# Exploring a minibinder for an Elizabethkingia single-stranded DNA-binding protein

The target, single-stranded DNA-binding protein from Elizabethkingia: MNSIVSITLSGNLTKDATFKAYEDKGVINFSFAVNEPGKRQDDGTYTQKTTYCNAALWISSNEGSPLLDSLKKGKSITIFTDRMPEIDVKVEGDKTFVNRNYTVKDIAL

The starting minibinder, 83 residues long: GSEEIKRKIEELKREKNLSRLEKIELIDEIGKMYLELRGINAEESTLFAIQYDENEEDGFEVYLDAFAYTPQEFLDELEKELN

This is the structural model for those sequences.
């Protein structure tokens, strides 16, 4: 019995998407920023919490995709996935970096 | 203020032998100082962030205002904003 995972995130691309071809398939790689309200301040306003997410959308063509023309820096995007993200943690000195890597099922623009 | 940020940018650009960690530390300081100059509490905002990226030449990217920059692009952008 498999658990159910249903994740929907929306945000804006941080840079243009890229494409990588393999023998019989391709992948569209992109990154997007998800903005949420952060801590409430003394004046009743909120700080901004931005989470940076990486995404891979696999396609059955190794020749590119017309989506690349739409997936430009700043574009609003919604992703849908049925699996948990891969969390990649790197420690460099006293700093810890966290990458959140989603394999997406579908996107909406 | 602004002059201290400019000086640190010049220091980073002139150094030829900085380790990746030293670059990260200086860029982190510069980005946080820039947010503070804008009146944004750098400890409570993620408008500036550094993200590890093994596909980048330097091994990391710099995010400001939700956009990604290489370290060099980030420094160039700030110099334009401060001048």
């Amino acid at each position: 019995m498999n658990s159910i995972v249903s994740i929907t995130l929306s945000g804006n691309l941080t840079k243009d998407a890229t494409f990588k071809a393999y023998e019989d398939k391709g992948v569209i790689n992109f990154s997007f920023a998800v903005n949420e309200p952060g801590k409430r301040q003394d004046d009743g306003t909120y700080t901004q919490k931005t989470t940076y997410c990486n995404a891979a959308l696999w396609i059955s063509s190794n020749e590119g995709s017309p989506l690349l023309d739409s997936l430009k820096k700043g574009k609003s995007i919604t992703i849908f996935t049925d699996r948990m993200p891969e969390i990649d943690v790197k420690v460099e000195g006293d700093k810890t970096f966290v990458n959140r890597n989603y394999t997406v099922k579908d996107i909406a623009l | 203020g602004s002059e201290e940020i400019k000086r640190k940018i010049e220091e980073l650009k002139r150094e030829k032998n900085l380790s990746r960690l030293e670059k990260i530390e200086l860029i982190d300081e510069i980005g946080k100082m820039y947010l503070e100059l804008r009146g944004i509490n750098a400890e409570e905002s993620t408008l500036f962030a550094i993200q590890y990226d093994e596909n980048e030449e330097d091994g990391f990217e710099v995010y400001l205002d939700a956009f990604a920059y290489t370290p060099q692009e980030f420094l160039d952008e700030l110099e334009k904003e401060l001048n």

The site lies mostly on the target's strands. A binder helix faces target Glu92, Lys95 and Phe97, while the binder's strands and loops cover target Thr14, Lys15 and the stretch from Thr47 to Tyr52. All structures and binding outcomes here are computed, not measured.

## 1. D28T

Binder Asp28, in the second helix, forms a salt bridge with target Lys95 and rests against it. A basic question first: what does D28T do to predicted affinity?

It leaves it about the same, so Asp28 stays. Threonine makes no lasting contact, which suggests the salt bridge is dispensable.

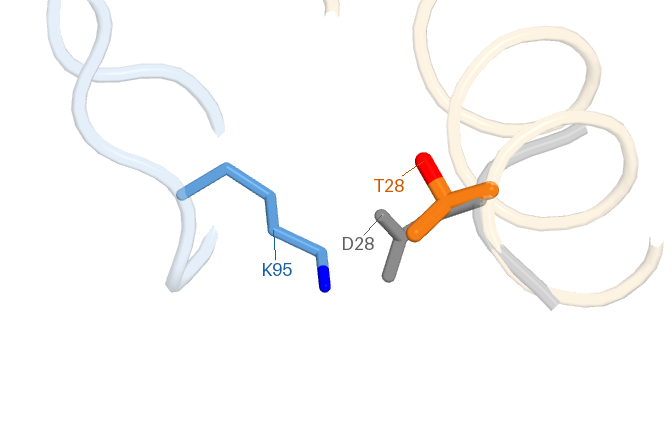
D28T beside target Lys95, with the old side chain gray, the new one orange and the target blue. Each close-up shows one of several predicted models, with close polar atoms joined by dashes; the text counts only contacts that most of the models share.

## 2. L21M

Binder Leu21, in the same helix, lies against target Glu92 and Gly93. In what direction, if any, would L21M move binding?

Predicted binding stays put, and Leu21 remains. Methionine touches target Glu92 and Lys95, apparently an even trade, although binder Glu56 loses its salt bridge to target Lys15.

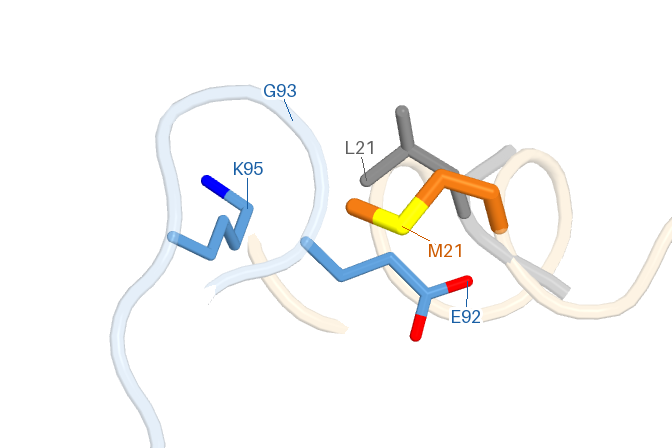
L21M with target Glu92, Gly93 and Lys95.

## 3. A66G

Binder loop residue Ala66 grazes target Thr14, Ala33 and Tyr52. Does A66G confer improved recognition?

Yes, predicted recognition improves, making this candidate the best design so far. Glycine also brushes target Leu13, and a backbone hydrogen bond to target Tyr52 passes from binder Thr46 to Leu47. Removing the methyl group may let the loop settle more comfortably.

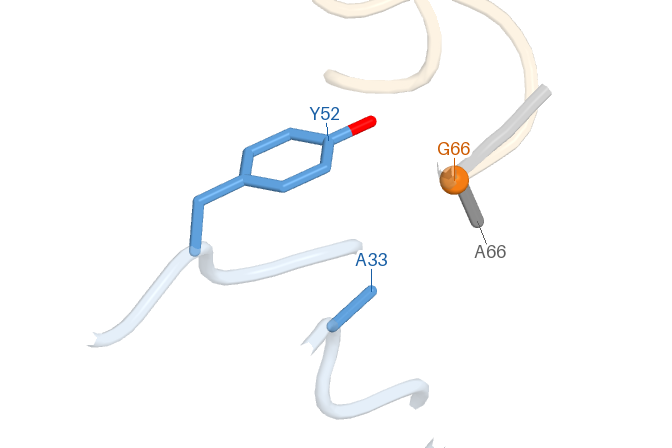
A66G with target Ala33 and Tyr52.

## 4. T46V

Binder loop residue Thr46 touches target Thr50 and hydrogen-bonds to its backbone. What does T46V do to affinity?

It reduces predicted affinity and is dropped. The binder cannot be placed reliably. Valine has threonine's shape without its hydroxyl, so the missing hydrogen bond is the likely cause.

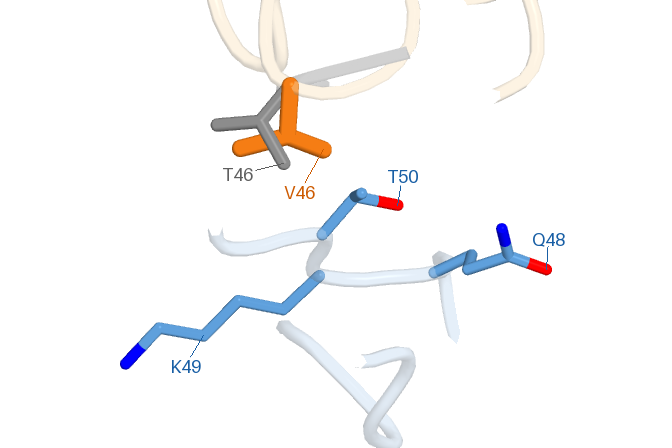
T46V with target Gln48, Lys49 and Thr50.

## 5. G66L

Binder Gly66 lightly touches target Leu13, Thr14, Ala33 and Tyr52. Which way, if any, would G66L move binding?

Predicted binding falls steeply, so Gly66 stays. No dependable arrangement emerges, but the decline from glycine to alanine to leucine suggests little room for a side chain.

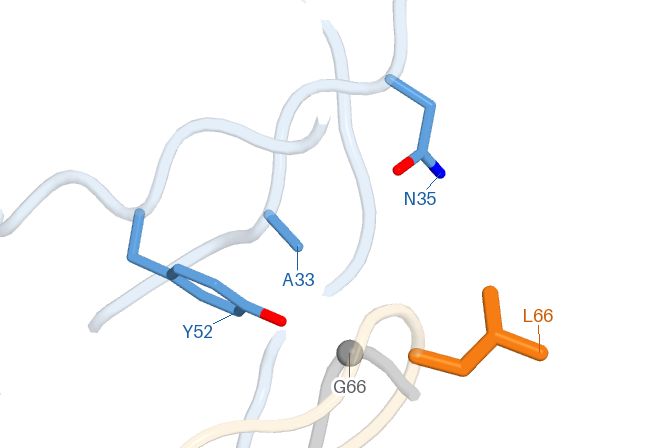
G66L laid onto the earlier design's pose, with target Ala33, Asn35 and Tyr52.

## 6. Y63H

Binder Tyr63, on the second strand, rests on target Thr14 and Tyr52. Does Y63H improve recognition?

No, predicted recognition worsens, and Tyr63 is retained. The new contacts are uncertain, but histidine's smaller, more polar ring may cover this patch less well.

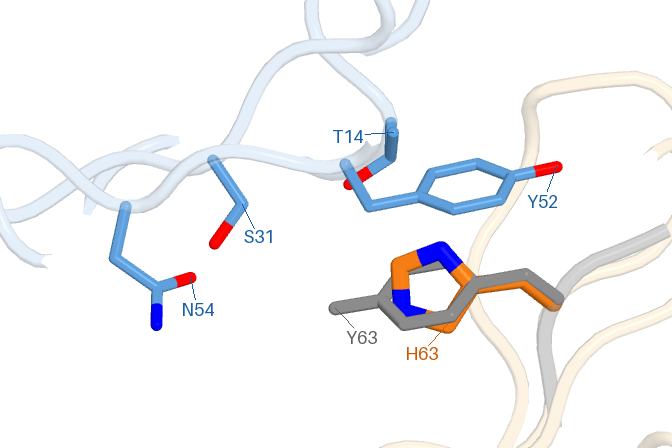
Y63H with target Thr14, Ser31, Tyr52 and Asn54.

## 7. T46S

Binder Thr46 still leans on target Thr50 and bonds to its backbone. What does T46S do to affinity?

Predicted affinity hardly changes, so threonine stays. Serine hydrogen-bonds to the backbones of target Gln48 and Thr50, though binder Leu47 loses its bond to target Tyr52. Alongside the valine result, this suggests the hydroxyl matters more than the methyl.

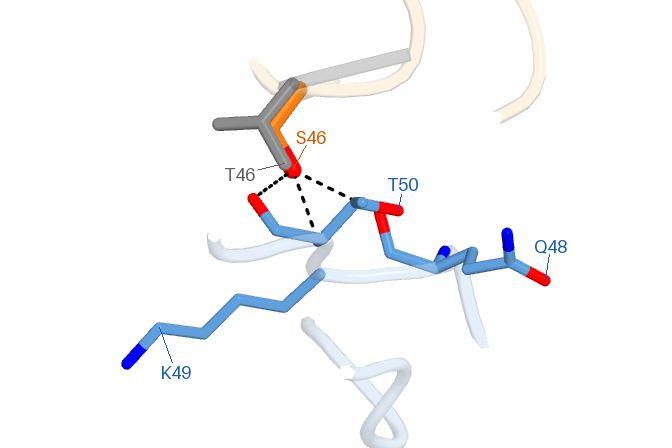
T46S with target Gln48, Lys49 and Thr50.

## 8. D28G

Binder Asp28 retains its salt bridge to target Lys95. In what direction, if any, would D28G move predicted binding?

Downward, and the mutation is discarded. The modelled complex is unreliable. Since threonine gives up the same bridge harmlessly, glycine's tendency to destabilize helices is the likelier explanation.

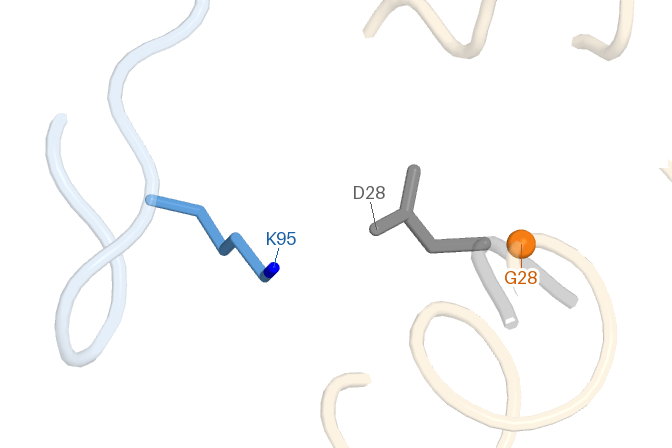
D28G with target Lys95.

## 9. E54D

Binder loop residue Glu54 has no consistent target contact. Does E54D confer improved recognition?

No; predicted recognition is essentially unaffected, and Glu54 stays. Aspartate keeps the charge and only skims target Lys90, probably too lightly to matter.

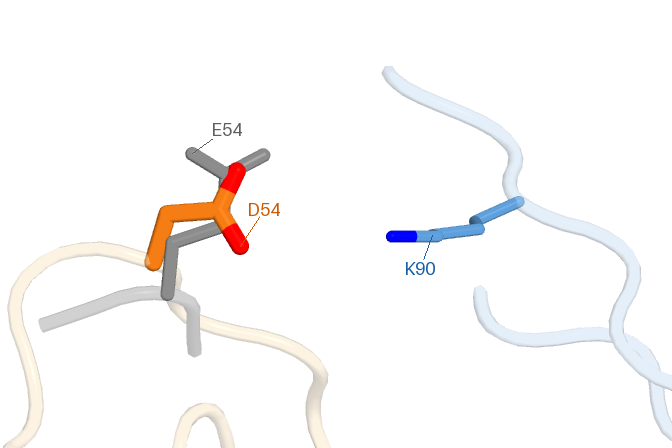
E54D with target Lys90.

## 10. L64S

Binder Leu64, on the second strand, makes no lasting contact with the target. What does L64S do to affinity?

It raises predicted affinity greatly, and this candidate becomes the best design so far. Serine merely grazes target Tyr52. Binder Gln51 switches a hydrogen bond from target Asn99 to Asn54, while binder Glu44 and Thr46 lose their packing against target Lys39 and Thr50, respectively. The strands may seat differently, but the contacts do not explain so large a gain.

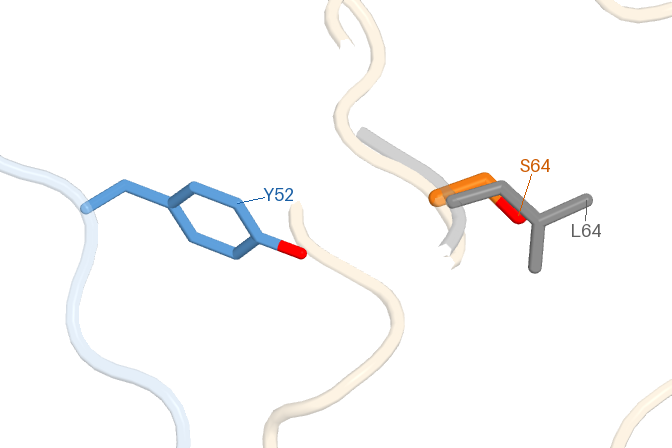
L64S with target Tyr52.

## 11. E44D

Binder loop residue Glu44 now lacks a steady partner on the target. Which way, if any, would E44D move binding?

Predicted binding holds about level, so the mutation is not kept. Aspartate meets target Lys39 in a salt bridge, which may barely repay the cost of displacing water.

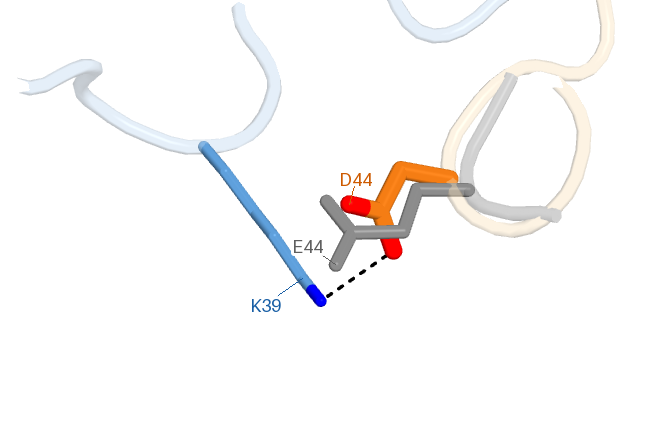
E44D with target Lys39.

## 12. E25T

Binder Glu25, in the second helix, sits near target Asp94, which is also negative. Does E25T improve recognition?

No; modelled recognition is much the same, and Glu25 remains. Threonine removes the charge and brushes target Lys95, while binder Gln51 loses its bond to target Asn54. Any repulsion seems to cost little.

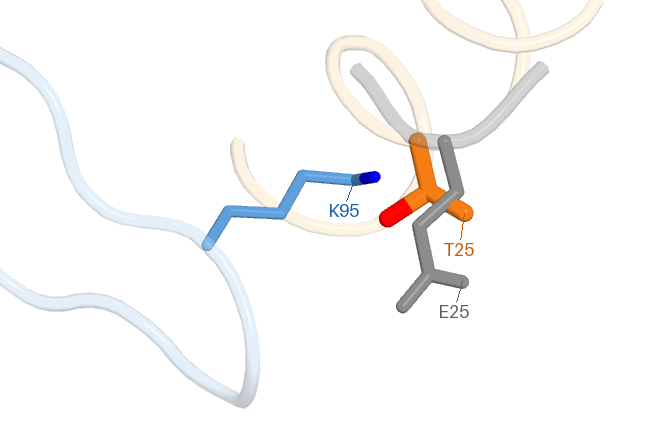
E25T with target Lys95.

## 13. S64A

Binder Ser64 just reaches target Tyr52. What does S64A do to affinity?

It reduces predicted affinity, so serine stays. Alanine makes the same faint contact, but the bond from binder Gln51 to target Asn54 disappears. With both alanine and leucine behind serine, the hydroxyl may help indirectly by shaping the strand.

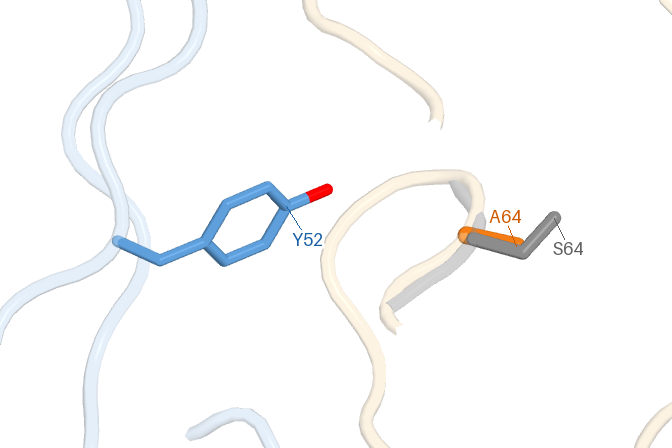
S64A with target Tyr52.

## 14. L47Y

Binder loop residue Leu47 hydrogen-bonds through its backbone to target Tyr52. In what direction, if any, would L47Y move predicted binding?

Sharply downward, and Leu47 is retained. Tyrosine keeps that bond and lies against target Gln48. Binder Glu44 regains contact with target Lys39, and binder Gln51 releases target Asn54. These contacts do not explain the fall; the larger ring may strain the loop.

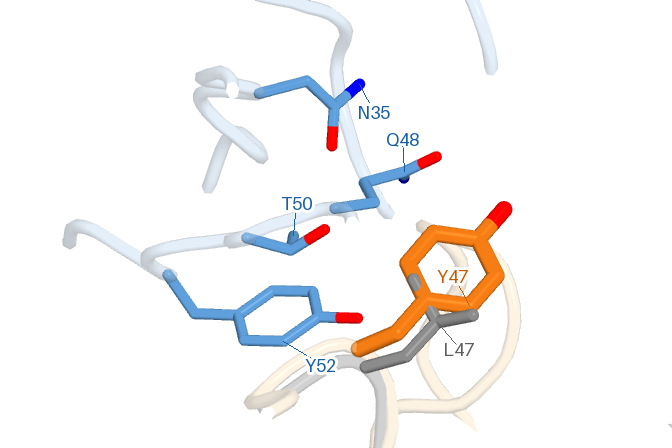
L47Y with target Asn35, Gln48, Thr50 and Tyr52.

## 15. E25R

Binder Glu25 still faces the like charge of target Asp94. Does E25R confer improved recognition?

No; predicted recognition barely moves, and the candidate is set aside. Arginine forms a salt bridge with target Asp94, while binder Leu21 loses contact with target Glu92. Negative, neutral and positive residues fare alike, so charge here seems unimportant.

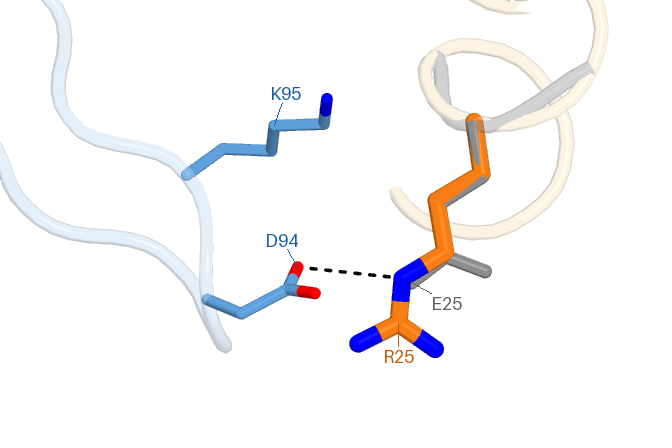
E25R with target Asp94 and Lys95.

## 16. Y63I

Binder Tyr63 spans target Thr14 and Tyr52. What does Y63I do to affinity?

It greatly reduces predicted affinity, so tyrosine stays. Isoleucine touches target Tyr52 but misses Thr14. Binder Leu47 and Gly66 lose their backbone bonds to target Tyr52, and new polar contacts from binder Thr46 and Asp53 do not compensate. As with histidine, the patch appears to prefer tyrosine's broad ring.

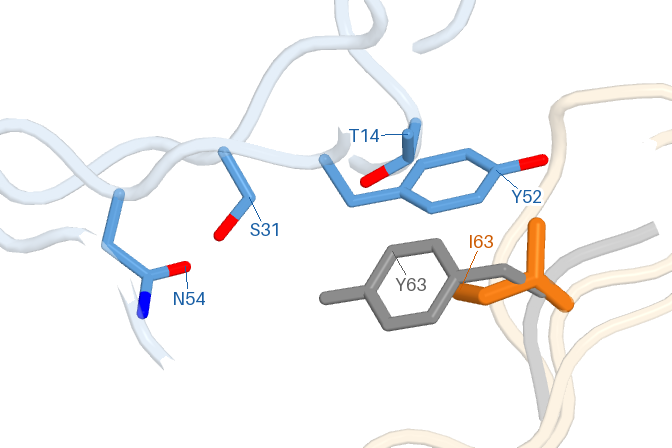
Y63I with target Thr14, Ser31, Tyr52 and Asn54.

## 17. E44R

Binder Glu44 remains without a regular target contact. Which way, if any, would E44R move predicted binding?

Upward, making this the best design so far. Arginine hydrogen-bonds to target Gln41. Binder Gly39 and Asn41 gain backbone-to-backbone bonds with target Tyr46, and binder Ile40 settles against target Gln48, although binder Gln51 loses its bond to target Asn54. Arginine, longer than either acidic residue and able to donate hydrogen bonds, may draw this stretch onto the target.

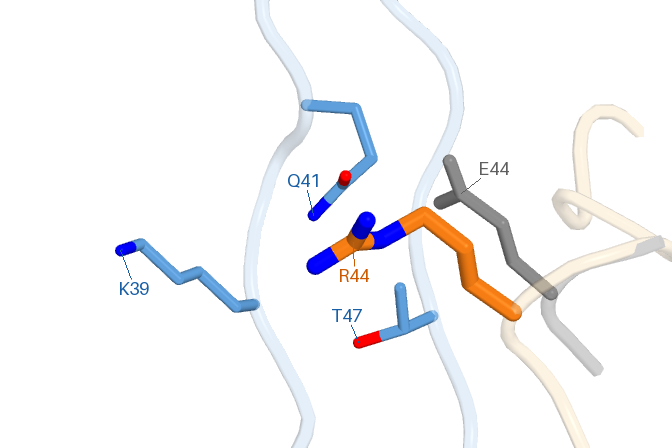
E44R with target Lys39, Gln41 and Thr47.

## 18. T46F

Binder Thr46 pairs backbones with target Gln48 and hydrogen-bonds to the backbone of target Thr50. Does T46F improve recognition?

No, predicted recognition worsens greatly, and Thr46 stays. No trustworthy placement is found. Phenylalanine lacks the hydroxyl, as valine does, and its bulk probably crowds the target strand too.

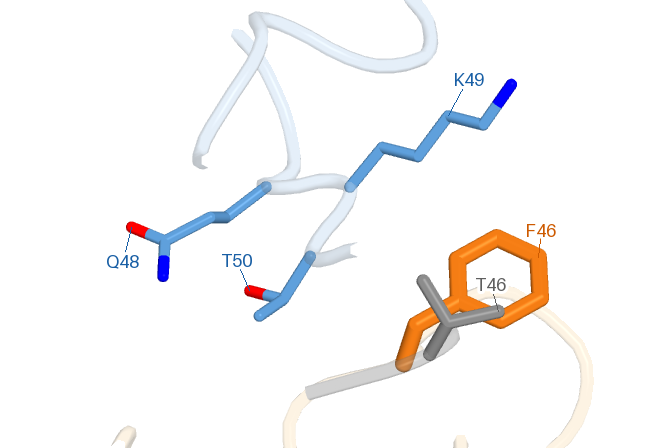
T46F with target Gln48, Lys49 and Thr50.

## What does this target want from a binder?

The best design overall carries A66G, L64S and E44R. It is predicted to bind far better than the starting design, with a confidently modelled interface.

Its sequence: GSEEIKRKIEELKREKNLSRLEKIELIDEIGKMYLELRGINAERSTLFAIQYDENEEDGFEVYSDGFAYTPQEFLDELEKELN

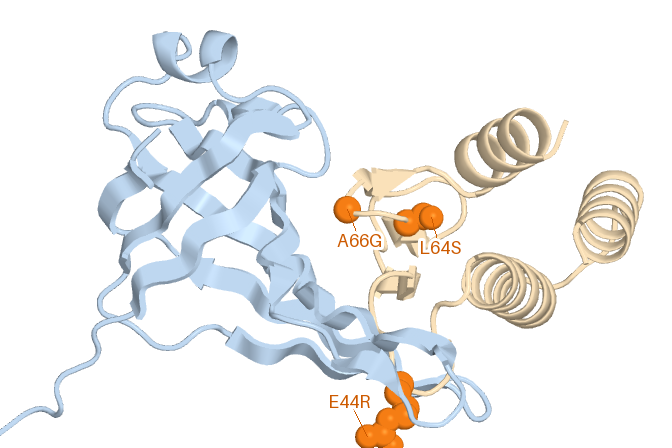
The whole final complex, with the target pale blue, the binder pale orange and the side chains that differ from the start as orange spheres.

The predictions favor a close fit around target Thr14 and Tyr52, with tyrosine at binder position 63, serine at 64 and glycine at 66. They also favor a binder loop hydrogen-bonded along target Tyr46 to Thr50, with arginine at binder position 44, threonine or serine at 46, and leucine over tyrosine at 47. Binder Ile24, Ile50 and Tyr52 cover target Phe97, and binder Glu61 pairs with target Lys15, but no candidate tests these positions.

The predictions disfavor bulk at binder position 66, losing the hydroxyl at 46 or 64, smaller replacements at 63, and glycine in the helix at 28. New salt bridges from binder positions 25 and 44 bring no clear predicted gain, so fit and hydrogen bonding appear to count for more here than added charge pairs.